The starting design is a helical minibinder of 94 residues, modelled against the SKP1-like protein of pineapple, Ananas comosus. It lays its first and third helices across a mostly helical face of the target, with a smaller contribution from its second.

Target sequence: MGSEQQETQKRMVKIRSYDGVVVEVPEAVAIQSVVIKHVVEDVGVEDPIPTPNVVGDVLSKVFEYCTKHAEFDATTAAAAAVKSGPNDEPTAAAAAAAAMEKMENWDRQFINLPLDTLHDVLNAADYLEIQGLLDLCLDKVASAITQKTAEVIRRDFNIQNDFTPEEEEAVRREHSWAHHDAD

Starting binder sequence: MRREEREEREERLRRIRRRVYRELKREVEERRERRLEGLYEALVKRLKEKGSELDEETILEIFENSLLYRRVSVAGFMELTKRFEERMERVERQ

Backbone model:
């Protein structure tokens, strides 16, 4: 009885990427995005929620983070609810510190991404308003910058500065027809 | 007469297209500028916290030439295109 009710009470949210990929995650995972949370609250979960500027591979990576952090949140809540004998304050503090360390270690491994992927995930985290992920990405970028001189950064940056043909066309079109709007 | 009505409808749709495009472009560009400003400020804050000695002019140059700046800009164009197509499909069905 209880297990069947728990299964039927878990809502799933579908998110559609720019390129049409649909990612399906539990509502608790999806609503770590403030943007998605507002859509779920206003419209519900019946139709896929479009993310018109996030490609499917990036969207999947973002929800990998959200899924793991939903697990950490649940573990932290369970640890805080644990009761033990007298003088349990040091034990509760040790459990909280251990959970935080696991989260920090996982984050460190997760964010060890190729530069292009890191920037795509950062952009998506900002767009979807996933503050924890955005902070993690920004810290990684800042760390990379502080490890190099300004001249080295400029050189490396220019060498790796490639638009895809699709991206170049999008930028070119914006520039071209933006001048016609003055008419 | 029916020809004239069709031509008047097509002219009205063209005016609506221009208005909708201008409206959506403004919204997307305003959001893009807010995002870029916020990301720049957040990056500067973190660089200072890590003890960076880069001056403000250098940081701005790094940011404006960054993959991040371009990803946000391209994402704005992608969003505008999708929203414009969807909005005009609804209008043209009327």
């Amino acid at each position: 009885m209880g297990s069947e009710q728990q299964e039927t009470q878990k809502r799933m949210v579908k998110i559609r990427s720019y390129d049409g990929v649909v990612v399906e995650v539990p509502e608790a995972v999806a609503i770590q995005s403030v943007v998605i949370k507002h859509v779920v609250e206003d419209v519900g979960v019946e139709d896929p929620i479009p993310t018109p500027n996030v490609v499917g591979d990036v969207l999947s990576k973002v929800f990998e983070y959200c899924t793991k952090h939903a697990e950490f949140d649940a573990t932290t809540a369970a640890a805080a609810a644990v009761k033990s004998g007298p003088n349990d304050e040091p034990t509760a503090a040790a459990a909280a510190a251990a959970a935080m360390e696991k989260m920090e270690n996982w984050d460190r491994q997760f964010i060890n991404l190729p530069l292009d992927t890191l920037h795509d995930v950062l952009n998506a985290a900002d767009y979807l308003e996933i503050q924890g992920l955005l902070d993690l990405c920004l810290d990684k970028v800042a760390s990379a910058i502080t490890q190099k001189t300004a001249e080295v950064i400029r050189r490396d940056f220019n060498i790796q500065n490639d638009f895809t043909p699709e991206e170049e066309e999008a930028v070119r079109r914006e520039h071209s027809w933006a001048h016609h709007d003055a008419d | 007469m029916r020809r004239e009505e069709r031509e008047e409808r097509e002219e009205r749709l063209r005016r609506i297209r221009r208005r909708v495009y201008r409206e959506l472009k403004r919204e997307v560009e305003e959001r893009r500028e807010r995002r870029l400003e916020g990301l720049y400020e957040a990056l500067v804050k973190r660089l200072k916290e890590k003890g960076s000695e880069l001056d403000e002019e250098t940081i701005l140059e790094i940011f404006e030439n960054s993959l991040l700046y371009r990803r946000v800009s391209v994402a704005g164009f992608m969003e505008l295109t999708k929203r414009f197509e969807e909005r005009m499909e609804r209008v043209e069905r009327q």

On helix 1, the binder's L43 and L47 cover the target's A142 and I145, while its R35, R46 and K50 pair with the target's D126, D135 and D139, respectively. Helix 2 reaches the target's I153 and R154. Helix 3 runs from the target's H119 toward its Y18 and P52, with the binder's R71 bridging the target's D120 and E167 on the way. All structures here are models, and every effect on binding comes from a calculation rather than an experiment.

The first candidate, L80Q, is a large predicted loss. The binder's L80 only grazes the target's E174 and W177, yet with glutamine the model finds no reliable pose. So light a contact hardly explains this; perhaps the leucine also supports the binder's own fold.

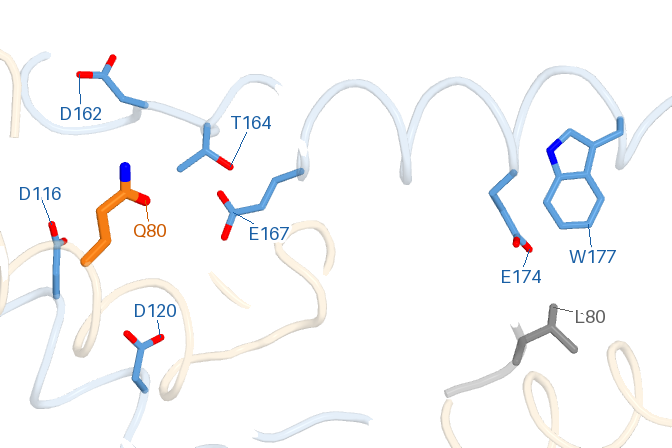
L80Q overlaid on the earlier pose near the target's E174 and W177, with the old side chain gray, the new one orange and target residues blue. Each close-up shows one of several predicted models, with close polar atoms joined by dashes; a bond that most other predictions lack is treated as absent in the text.

With R31Y/L47D, computed binding goes down sharply and the docking becomes uncertain. The binder's R31 merely brushes the target's Y127, whereas L47 covers A142 and I145. Putting a carboxylate on that nonpolar patch is the likelier cause, though the two mutations are not separated.

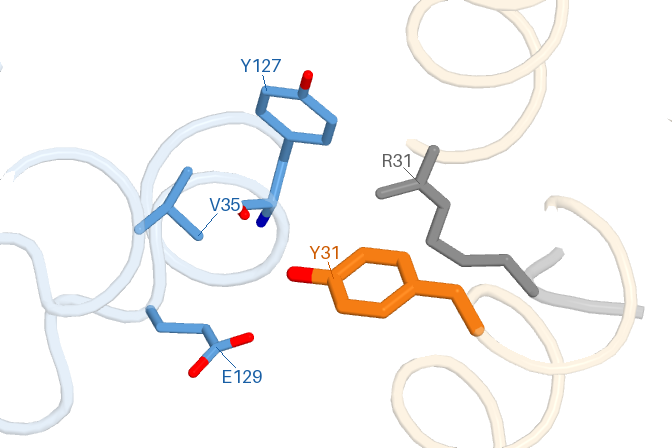
R31Y overlaid on the earlier pose, with the target's V35, Y127 and E129.

S66F/F77V/L80V is expected to be a weaker binder. Where serine scarcely reached the target's F157, the new F66 settles against L115, H119 and V141 and makes a backbone hydrogen bond to H119. But neither valine holds a steady contact, so F77's packing on the target's A170 and E174 is gone. The pose shifts, adding some hydrophobic contacts but costing the binder's R35 its hold on N123 and Y127. The losses apparently outweigh the new packing.

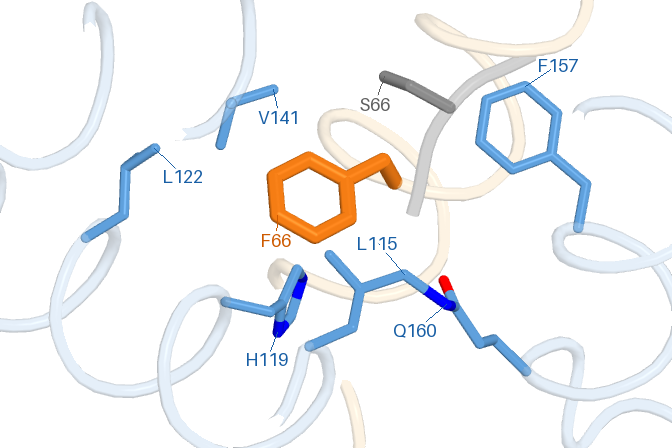
S66F among the target's L115, H119, L122, V141 and F157.

L39F/R71L is much less likely to bind, by the model, and has no dependable pose. The binder's L39 lies against the target's D126, where a ring may be too bulky. Leucine at 71 cannot reproduce arginine's salt bridges to the target's D120 and E167. Either change could be responsible.

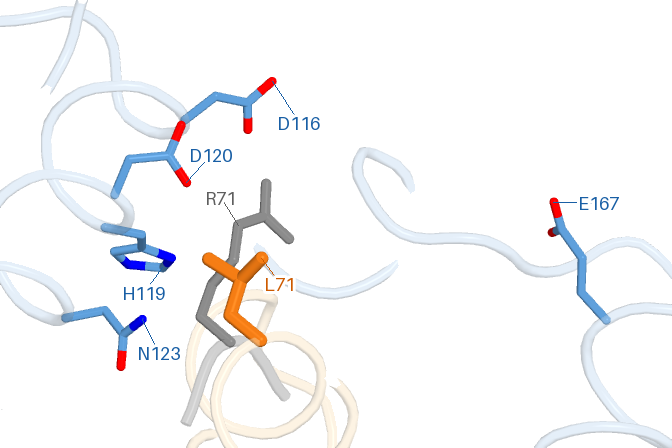
R71L with the target's D116, H119, D120, N123 and E167.

L67P is computed to be favorable and becomes the incumbent. Proline rests on the target's H119 just as leucine did, but the pose shifts: the binder's R71 gains a salt bridge to the target's D116 and a hydrogen bond to its backbone, while contacts with T146, R154 and I153 are lost. Position 67 opens helix 3, where proline is well tolerated, and its rigidity may help set the helix against the target.

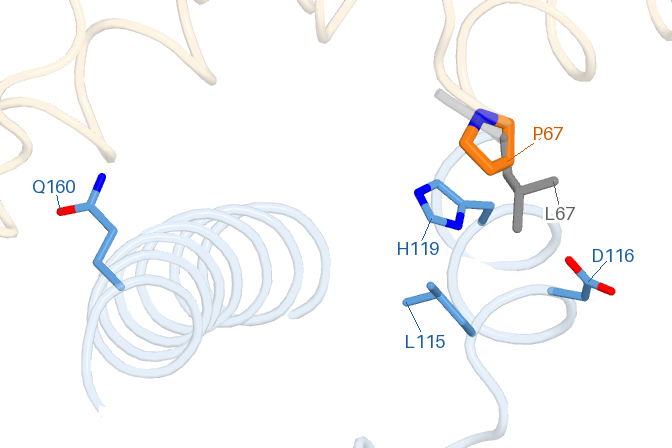
L67P beside the target's L115, D116, H119 and Q160.

A large predicted loss follows from L47F/I62V, which cannot be placed with confidence. In the incumbent, both binder residues lie against the target's I145, and L47 also covers A142. Both replacements are hydrophobic, so shape is the probable trouble: one may crowd the patch and the other leave a gap.

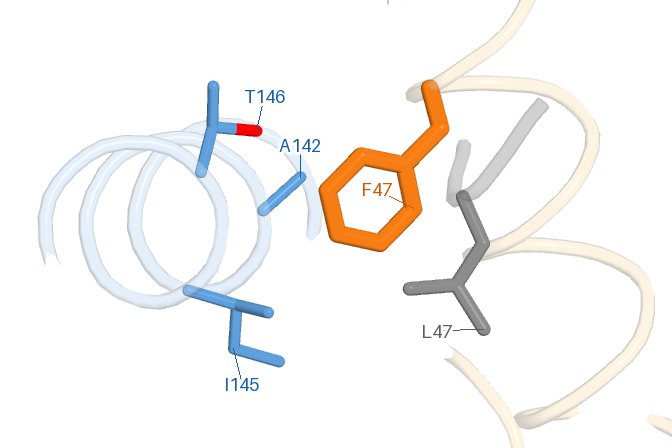
L47F next to the target's A142, I145 and T146.

L43Q/L54M/R71D is computed to be strongly unfavorable, leaving no settled pose. The binder's L43 turns polar over the target's A142 and I145, and L54, which touches T149, becomes more flexible. Aspartate at 71 would face the target's D116 and D120, trading salt bridges for likely repulsion. No single mutation can be blamed.

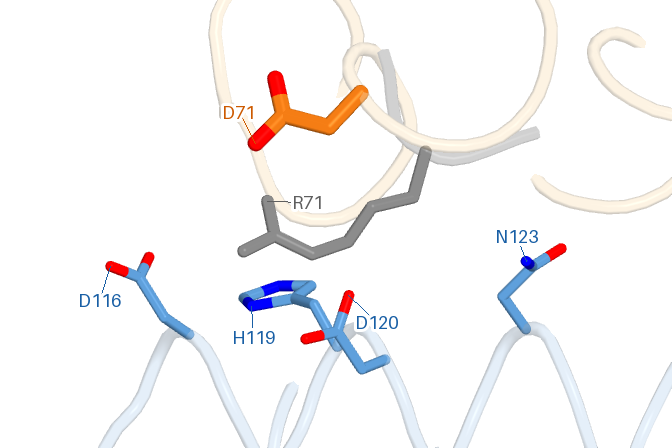
R71D overlaid on the earlier pose, with the target's D116, H119, D120 and N123.

For L54V/R71E, computed binding goes down steeply, again without a credible complex. Valine shortens the side chain facing the target's T149, and glutamate brings negative charge to its D116 and D120. The charge reversal is the natural suspect, although it is not tested alone.

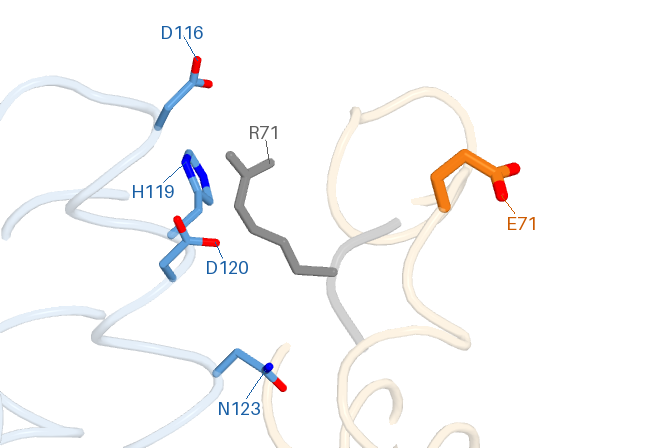
R71E overlaid on the earlier pose, facing the target's D116, H119, D120 and N123.

R35N/L47K is expected to be a far weaker binder, and its position on the target is unresolved. The binder's R35 hydrogen-bonds to both the side chain and backbone of the target's N123, pairs with D126 and leans on Y127. Asparagine lacks the reach and charge for all that, while lysine at 47 brings a charge to the nonpolar A142 and I145.

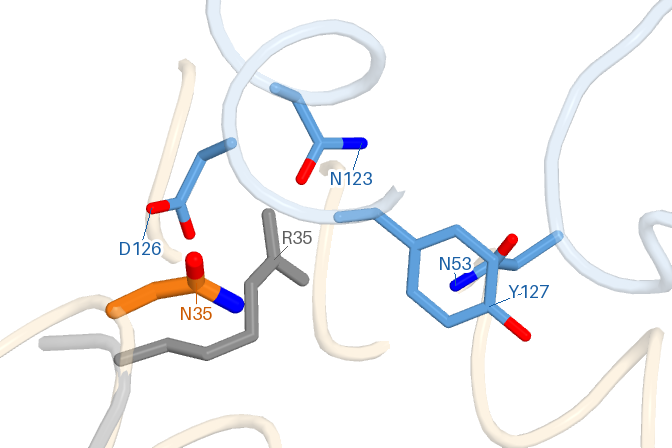
R35N overlaid on the earlier pose, near the target's N123, D126 and Y127.

A75S/K82Y brings a predicted gain and takes over as the incumbent, keeping P67. Serine sits on the target's N53 as alanine did. At 82, lysine's contacts with Y18 and P52 give way to tyrosine's with P50 and P52, and aromatic rings generally stack well on prolines. As the pose shifts, the binder's K50 meets T146 and its L68 meets N123, while its E79 leaves P52. The ring is a plausible explanation, but serine may contribute.

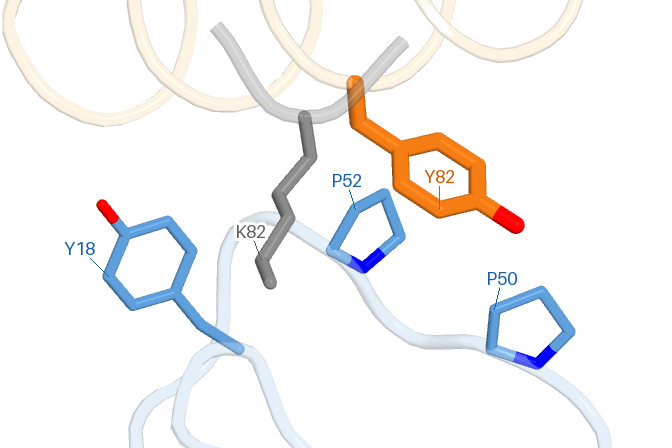
K82Y with the target's Y18, P50 and P52.

The model makes R31I/R35Y/P67I much less likely to bind and offers no convincing pose. The binder's R31 has no stable contact to lose, but tyrosine at 35 gives up the salt bridge to the target's D126 and probably disturbs the hydrogen bonds to N123. Isoleucine also displaces the helix-opening proline beside the target's H119, so there is more than one possible cause.

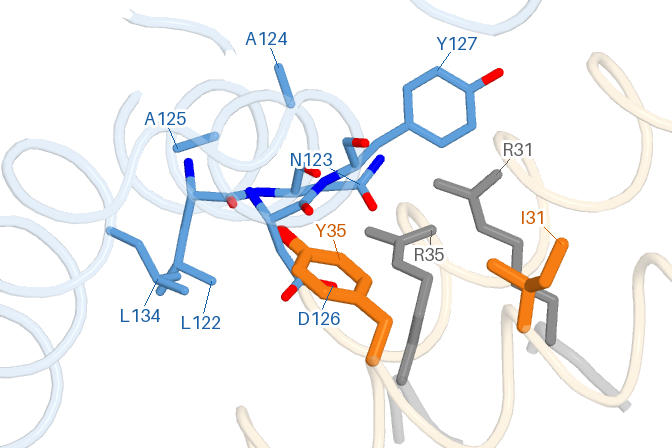
R35Y and R31I overlaid on the earlier pose, with the target's N123, D126, Y127 and L134.

I62K alone sends computed binding far down. The binder's isoleucine only skims the target's I145, and lysine finds no lasting partner. That small difference does not account for the drop; possibly a charge here unsettles the hydrophobic packing of helix 2.

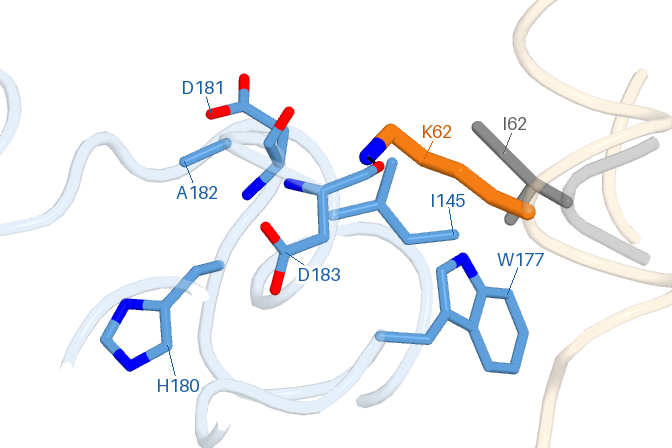
I62K with the target's I145, W177, H180 and D181.

R46K/I62K is also computed to be unfavorable against the incumbent, though less severely. K62 again has no stable contact. The binder's K46 preserves arginine's salt bridge to the target's D135 and its packing on L138, and both K46 and K50 now pack against D139. Lysine therefore seems acceptable at 46 and may offset some of the damage at 62.

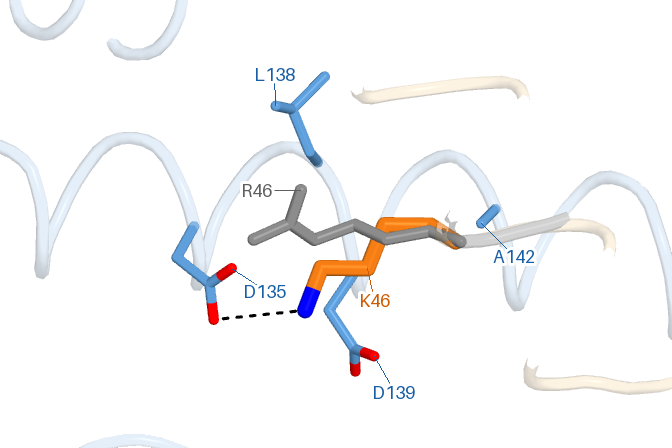
R46K, with the old binder overlaid on the new pose, beside the target's D135, L138, D139 and A142.

Y82F leaves computed binding essentially unchanged, and the incumbent keeps its tyrosine. Phenylalanine covers the same target prolines, P50 and P52, which suggests that the hydroxyl adds little.

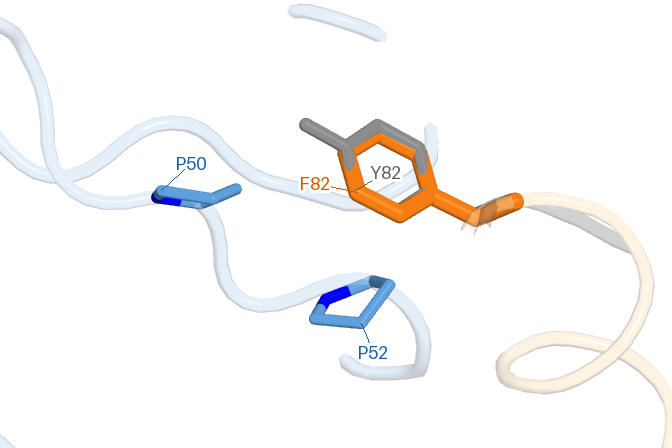
Y82F, with the old binder overlaid on the new pose, against the target's P50 and P52.

I62Q/P67M/M78N is a predicted loss. Glutamine gives up the binder's faint contact with the target's I145, methionine at 67 only brushes D116 and H119, and asparagine at 78 keeps Y18 but loses N53. The binder's L68 also leaves N123, and its R71 loses the hydrogen bond to D116's backbone. Helix 3 appears to sit more loosely, for reasons these mutations may share.

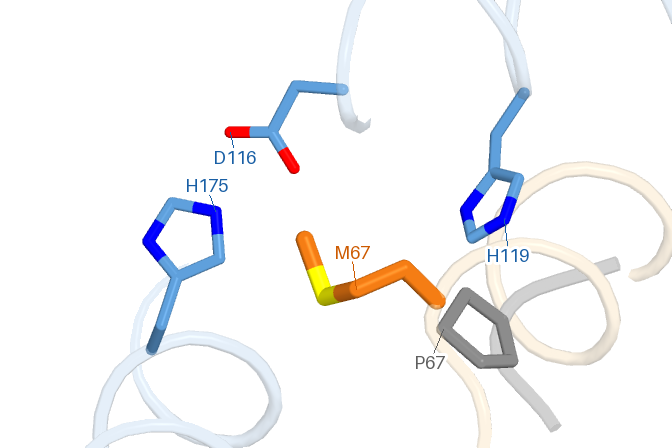
P67M near the target's D116, H119 and H175.

With R71K/S73T/F77I, computed binding goes up, and this candidate becomes the incumbent. The binder's K71 retains the salt bridges to the target's D116 and D120, adds one to E167, and exchanges the hydrogen bond to D116's backbone for one from its own backbone to N123. I77 packs against the target's V171 and E174, where F77 no longer held a contact; position 73 has no steady partner either way. The binder's R70 gains salt bridges to D116 and E167 and its L80 meets W177, while its K50 slips off T146. Better charge pairing and packing could both contribute.

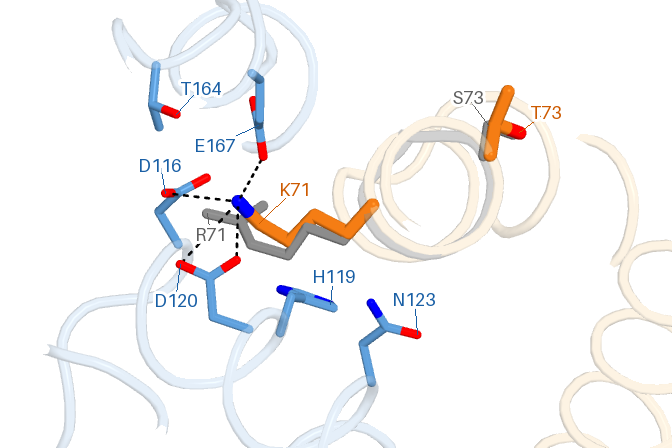
R71K and S73T, with the old binder overlaid on the new pose, near the target's D116, D120, N123 and E167.

This is the best design of the run, carrying L67P/R71K/S73T/A75S/F77I/K82Y. Its interface is modelled with confidence, and it is expected to be a much stronger binder than the start.

Final binder sequence: MRREEREEREERLRRIRRRVYRELKREVEERRERRLEGLYEALVKRLKEKGSELDEETILEIFENSPLYRKVTVSGIMELTYRFEERMERVERQ

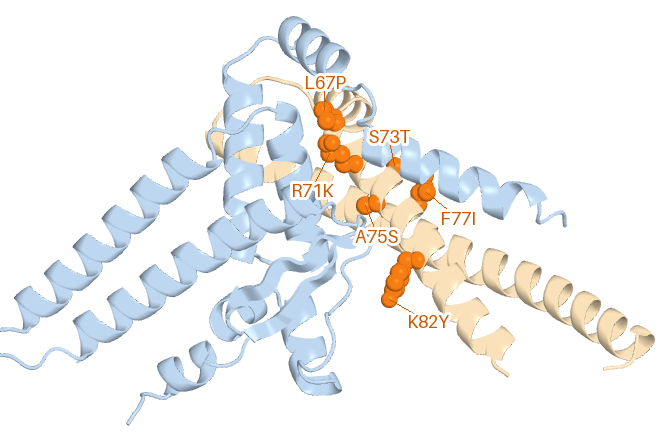
The whole final complex, with the target pale blue, the binder pale orange and side chains that differ from the start as orange spheres.

For this target, the predictions favor positive side chains facing its acidic residues: the binder's R35 at D126 and N123, arginine or lysine at 46 by D135, K50 at D139, and R70 with a basic residue at 71 among D116, D120 and E167. They favor leucines at binder positions 43 and 47 over the target's A142 and I145, isoleucine at 62 by I153 and F157, and proline at 67 beside H119. Farther along helix 3, the preferred combination has I77 on the target's V171 and E174, L80 on W177, and an aromatic ring at 82 on P50 and P52.

The clearest things to avoid are lysine at 62 and glutamine at 80, each a large predicted loss by itself, even though the residues they replace hardly touched the target. Removing the positive charge at 35 or 71, or putting polar, charged or bulkier side chains over the target's A142 and I145, also looks unfavorable, though that evidence comes only from combined mutations.